A helical minibinder against a plant ubiquitin-like domain

The starting design was an 83-residue minibinder that laid its third and fourth helices across the strands and loops of its target, a ubiquitin-like domain-containing protein from the flowering plant group Mesangiospermae.

The target sequence: MADSDGVDNNSALPTGSLSPPNTIKIHIKFSGRTIPLTIPPDSTVRIVKSLLQPLTNVLIRGQKLIFKGKVLIDAMNLDQLKILDGAKIMLIASEGLHQGG

The starting binder: PSSEEIKKIVEKAEKLKDLGMPSRVRKFRRIIRAVRKGDATLEDVDELYEEFEEVAENEAQEEVIEEIFQDLFRIVIEREESQ

Predicted structure:
Amino acid sequence: MADSDGVDNNSALPTGSLSPPNTIKIHIKFSGRTIPLTIPPDSTVRIVKSLLQPLTNVLIRGQKLIFKGKVLIDAMNLDQLKILDGAKIMLIASEGLHQGG
Amino acid sequence: PSSEEIKKIVEKAEKLKDLGMPSRVRKFRRIIRAVRKGDATLEDVDELYEEFEEVAENEAQEEVIEEIFQDLFRIVIEREESQ
């Protein structure tokens, strides 16, 4: 969130409050961690993966997101997938597709 | 999935026994066997994952549960992608 690049995102920055209007908070489960994301519900799965790349060091193409026993398709929006506020989503990383490090 | 992968998952399940969840190890063995045989779907694995998430009492248990299910999900996904 306050990482090396995302701090100055002019339209998407949290500004000291927890959630802008018309957003949902989802919880990404990864390797025993819970990574919270606050994003618009019309965000795509690809956007979610883009946000997760710096937080997990897993390349976008190496990410699989699982919700209700299904692998999520990159082009679909969260609201199309019926992913609501408080949703828990499992991130599965493909071996060998981590960023160095 | 290789025999080595399965052994590592079983070892993680034994950690849960040490962390205070010994009565749950039978369910782990069952789902691990089903995943190994190709009889488990993503929905089967997810259902059990949600059960364990609900009963976890501390962070150490949650961490091990997440590690186990990450491995199980990966195995099932890779099998389905290779079909």

Every structure and outcome here was computed, and none was measured at the bench.

From helix 4, the binder's F73, R74 and I77 covered a hydrophobic patch formed by the target's I66, M90 and I92, while its Q70 hydrogen-bonded to target S31 and L91. From helix 3, L42 and D46 rested against the target's K68–G69 loop, and Y49 against target M90. At the edges, binder E53 and E81 formed salt bridges with target K29 and K64. Each mutant was compared with its parent, the best design up to that point.

We begin in helix 3, where the binder was altered by E to K at position 43. Its predicted grip on the target stayed about as it was, and the parent was kept. Both side chains only grazed target G69, so the charge at this peripheral position seemed to matter little.

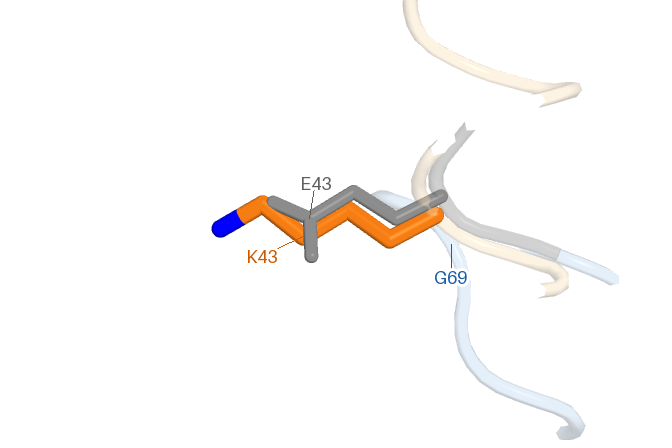
E to K at position 43 near target G69, with the old side chain in gray, the new one in orange and target residues in blue. Only one of the repeated predictions is pictured each time, with dashes for its possible hydrogen bonds; the text counts only contacts that most of the models share.

Relative to the parent, L to I at position 42 in helix 3, together with I to K at position 77 in helix 4, was predicted to strongly disfavor complex formation. L42 had lain against target G69, and I77 against target K64, I66, V71 and I92. The mutant had no reliable pose and was dropped. Lysine would bring a charge onto a greasy patch next to another lysine, but either replacement could have been responsible.

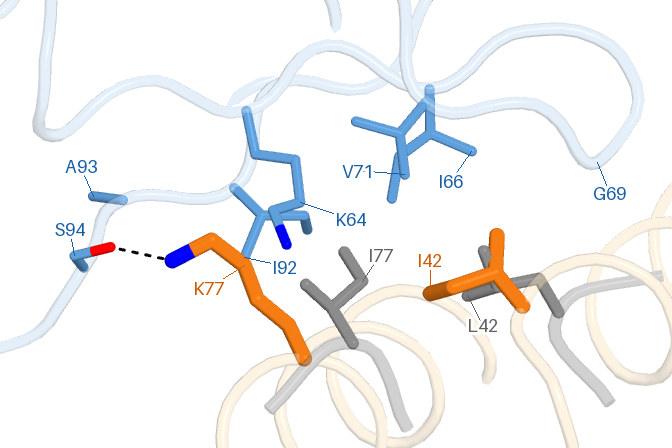
I to K at position 77 and L to I at position 42, with target residues including K64, I66, G69, V71 and I92.

The predicted effect of Y to W at position 49, in helix 3, was positive. Tyrosine had rested on target M90 alone, whereas tryptophan also reached target K29 and K88. Its broader ring probably suited the flat surface formed by methionine and the hydrocarbon stems of the lysines. Binder E50 also gained a salt bridge with target K68, although binder Q70 lost some contact. This mutant became the parent.

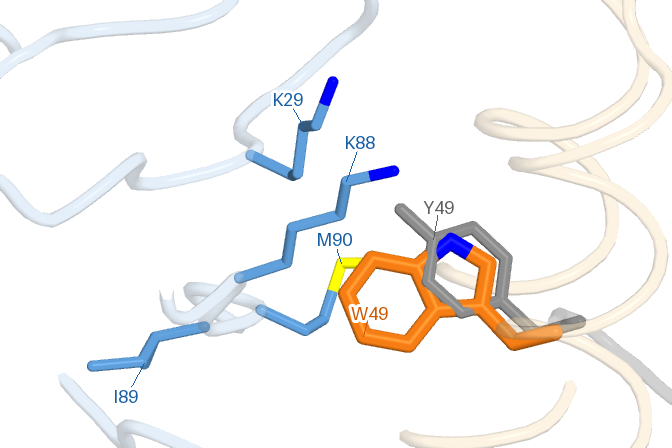
Y to W at position 49, with target K29, K88, I89 and M90.

With K to R at position 7 in helix 1 and I to L at position 77 in helix 4, the binder was expected to outbind its parent, and both were carried forward. Neither residue at position 7 made lasting contact with the target. Leucine at 77 retained target K64, I66 and I92 but let go of V71. Its different branching may have fitted the patch better, though the contacts showed no obvious gain and neither replacement was tested alone.

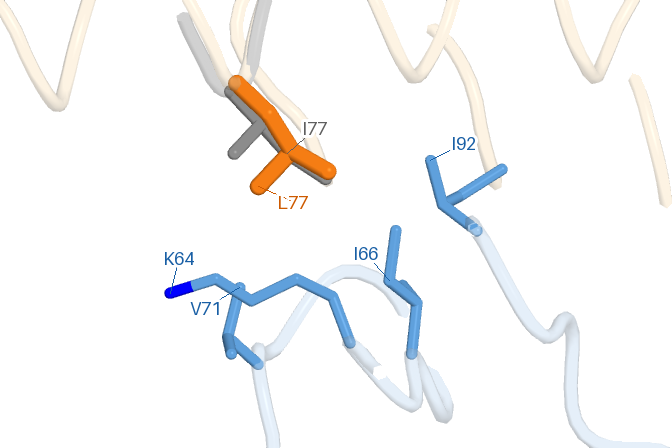
I to L at position 77, with target K64, I66, V71 and I92.

For this binder, E to F at position 50, in helix 3, hindered predicted binding and was set aside. The glutamate had lain against target K68 and formed a salt bridge with it, while phenylalanine found no stable partner. The likely cost was the lost charge pair, with no packing to make up for it.

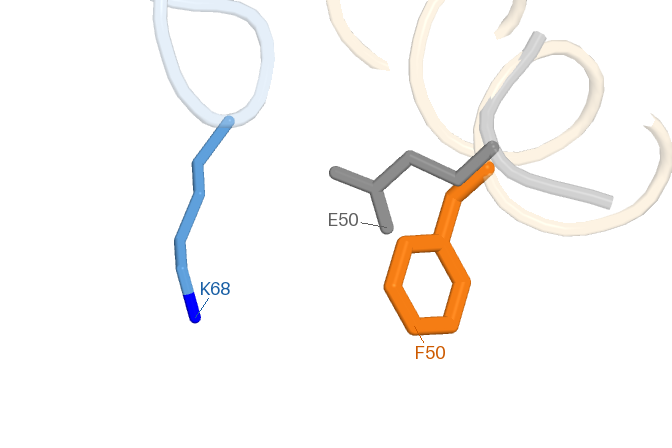
E to F at position 50, beside target K68.

The next mutant combined L to Y at position 42 in helix 3 with E to Q at position 66 in helix 4. Its modelled grip was greatly loosened, and the parent stayed. L42 had met target G69, while E66 had touched target K29 and G32 and hydrogen-bonded to the G32 backbone. No trustworthy pose emerged. A bulky ring against the loop and a lost negative charge near K29 were both plausible causes.

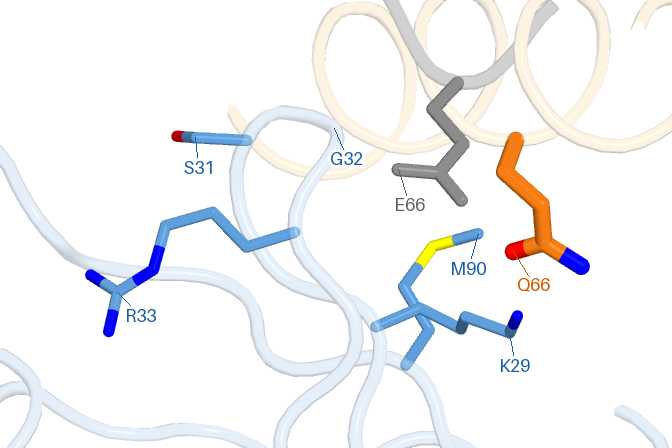
E to Q at position 66, with target K29, S31, G32, R33 and M90.

Pairing L to D at position 42 in helix 3 with F to Y at position 69 in helix 4 was predicted to leave complex formation far less favorable, and neither was kept. Aspartate no longer held target G69, while the binder's ring at 69 only brushed target M90 in either form. The binder shifted, with its D46 losing target K68 and its W49 losing target K29 and K88. Suspicion fell on position 42, although this pair could not settle the matter.

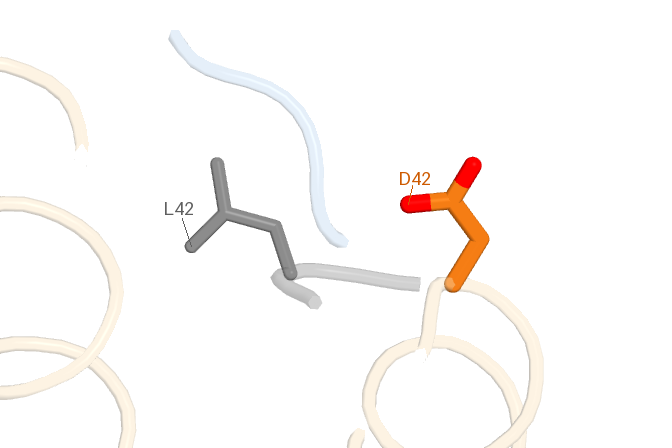
L to D at position 42, with the old binder laid onto the new pose and no target residue close enough to be drawn.

The computed effect of E to R at position 63, in helix 4, was neutral, so the parent was retained. Glutamate had made no persistent contact, and arginine merely skimmed target G32. Here too, a reversed charge at the rim appeared to be tolerated.

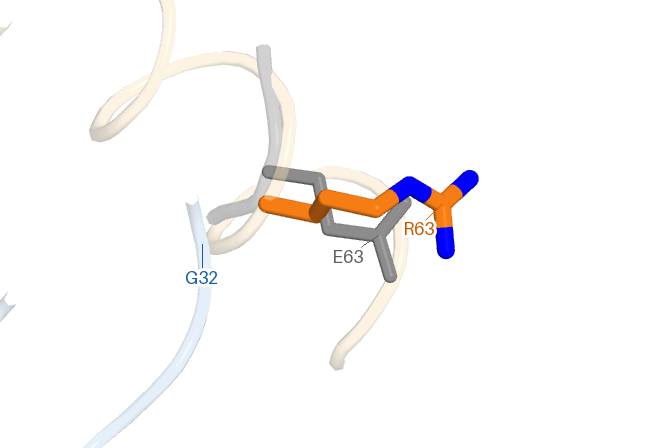
E to R at position 63, near target G32.

Carrying only L to S at position 42, in helix 3, the binder was expected to underperform its parent by a wide margin, and it was discarded. Serine still touched target G69 and even added a hydrogen bond to its backbone. Over in helix 4, however, binder L77 slid off target K64 and I92 toward V71. I would infer that leucine's particular size and nonpolar shape helped seat the whole binder, which would also fit the mutants containing isoleucine, tyrosine or aspartate there.

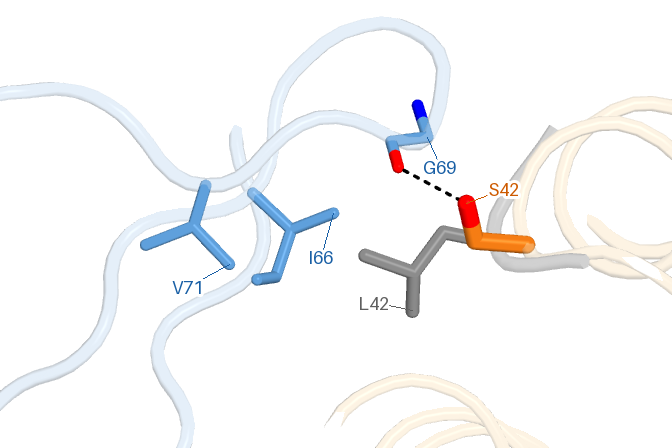
L to S at position 42, with target I66, G69 and V71.

In helix 4, E to L at position 67 helped predicted binding. The glutamate had had no regular partner, but leucine settled against target S31 and G32. Such small residues leave a loop's backbone accessible, and a nonpolar side chain could probably cover it without the cost of burying a charge. This mutant took over as the parent.

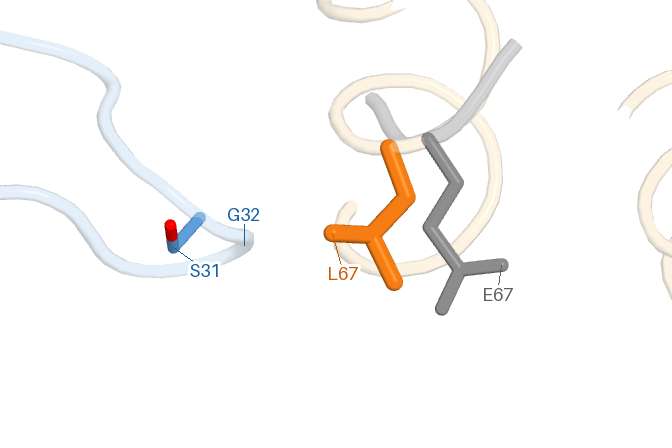
E to L at position 67, with target S31 and G32.

Helix 4 was then altered by E to Y at position 63 and E to W at position 81. The predicted grip loosened, and the parent stood. Tyrosine leaned on target G32, which glutamate had only grazed. Tryptophan lay against target K64 and S94, but the salt bridge from position 81 to K64 was gone. The added aromatic contact may have been worth less than that charge pair, though the two replacements were not separated.

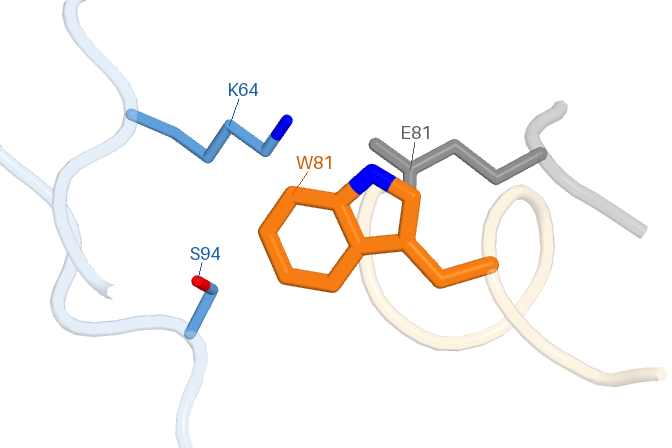
E to W at position 81, with target K64 and S94.

Compared with the parent, E to R at position 53 in helix 3 plus F to I at position 73 in helix 4 seemed, in the model, to disfavor complex formation, and the pair was dropped. E53 had by now been forming a salt bridge with target K88; arginine kept the contact but placed like charges together. Isoleucine touched the same target I66, M90 and I92 as phenylalanine, perhaps filling the space less well. Either could have outweighed the contacts gained by binder L42 and Q70.

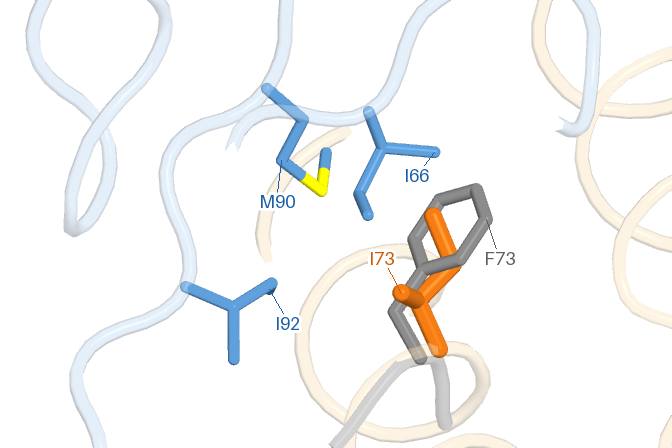
F to I at position 73, with target I66, M90 and I92.

The predicted effect of F to M at position 73, alone in helix 4, was neutral, and phenylalanine stayed. Methionine covered the same target I66, M90 and I92, while contact with I66 was gained by binder L42 and lost by binder L77. The patch apparently accepted a flexible hydrophobic chain in place of a ring.

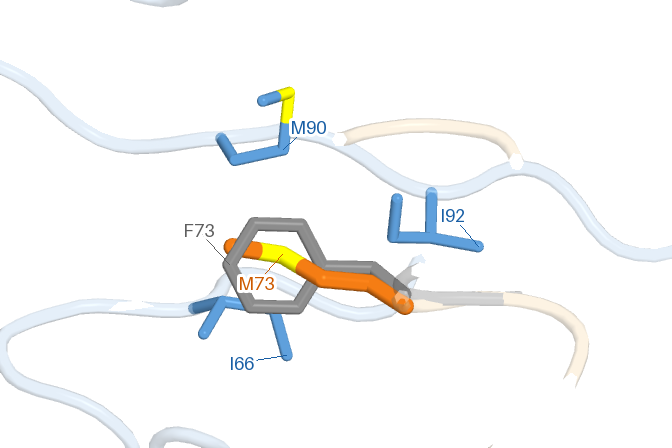
F to M at position 73, with target I66, M90 and I92.

With E to D at position 78, in helix 4, the binder was expected to track its parent closely, and the replacement was not adopted. Neither acid engaged the target consistently, so shortening the side chain presumably had little to disturb.

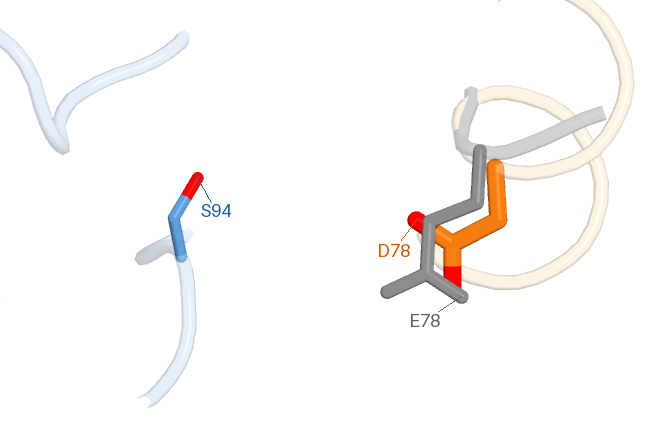
E to D at position 78, near target S94.

Together, D to H at position 46 in helix 3 and R to A at position 74 in helix 4 severely hindered predicted binding, and the parent remained. Histidine preserved aspartate's contacts with target K68 and G69, including a hydrogen bond to the G69 backbone, but gave up the negative charge beside that lysine. Alanine scarcely reached target I92, which arginine's long stem had covered. Either loss, or both, could have accounted for the drop.

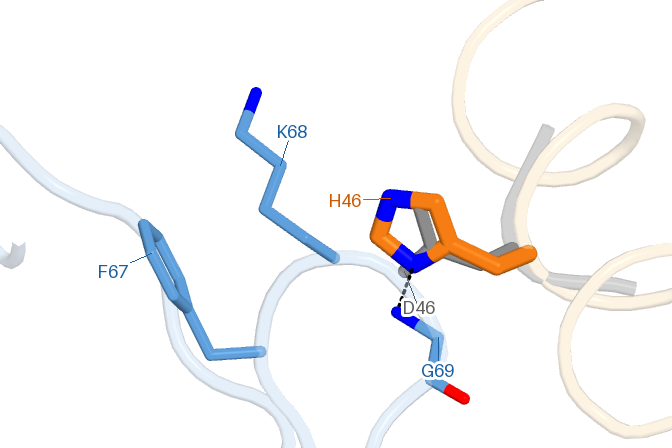
D to H at position 46, with target F67, K68 and G69.

The binder was next altered in helix 4 by E to D at position 66 and Q to E at position 70. Its predicted grip tightened, and both were kept. Aspartate maintained the salt bridge with target K29 while releasing G32. Glutamate at 70 retained the hydrogen bond to the target's S31 backbone and the contact with I92, and added M90. Binder W49 also reached target I89, and binder E50 lay against target K68. A closer fit and extra negative charge near a lysine-rich surface may both have contributed, but neither replacement could be credited alone.

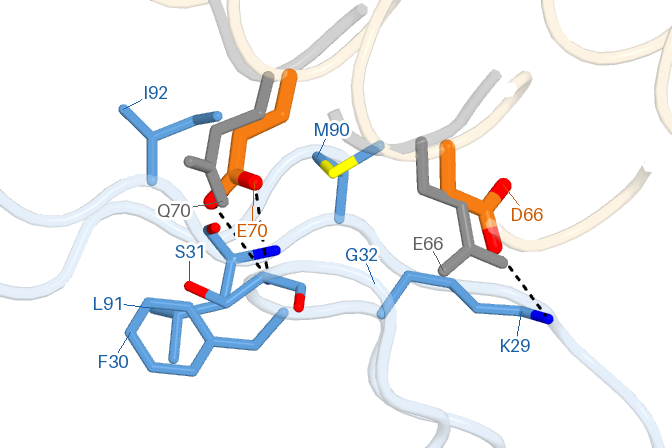
Q to E at position 70 and E to D at position 66, with target residues including K29, S31, G32, M90 and I92.

That mutant was the best design overall, with a confidently modelled interface and far better predicted binding than the start. It carried the replacements that gave R7, W49, D66, L67, E70 and L77.

The final binder: PSSEEIRKIVEKAEKLKDLGMPSRVRKFRRIIRAVRKGDATLEDVDELWEEFEEVAENEAQEEVIDLIFEDLFRIVLEREESQ

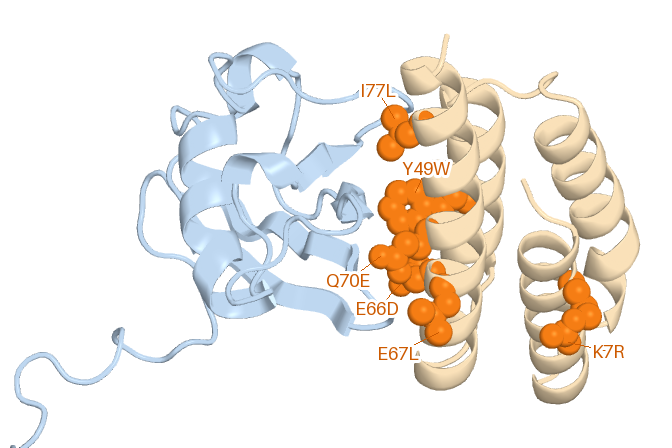
The whole final complex, with the target in pale blue, the binder in pale orange and side chains that differ from the start as orange spheres.

So what did this target want from a binder? The predictions favored hydrophobic cover for the target's I66, M90 and I92, supplied by phenylalanine or methionine at binder position 73 and leucine at 77, with the stem of R74 alongside. They favored tryptophan at 49, spanning target K29, K88 and M90, and a leucine against each flanking loop, at 42 by target G69 and at 67 by target S31 and G32.

Around that core, the favored design met the target's lysines with acids: binder D46 and E50 at K68, E53 at K88, D66 at K29 and E81 at K64, with binder E70 hydrogen-bonding to the target's S31 backbone. The evidence was direct for E50 and came from paired replacements for the others. Binder positions 43, 63 and 78 tolerated change without benefit. Above all, the predictions argued against replacing L42 or trading a salt bridge for an aromatic ring, and more tentatively against putting a charge at 77 or cutting back the side chain at 74.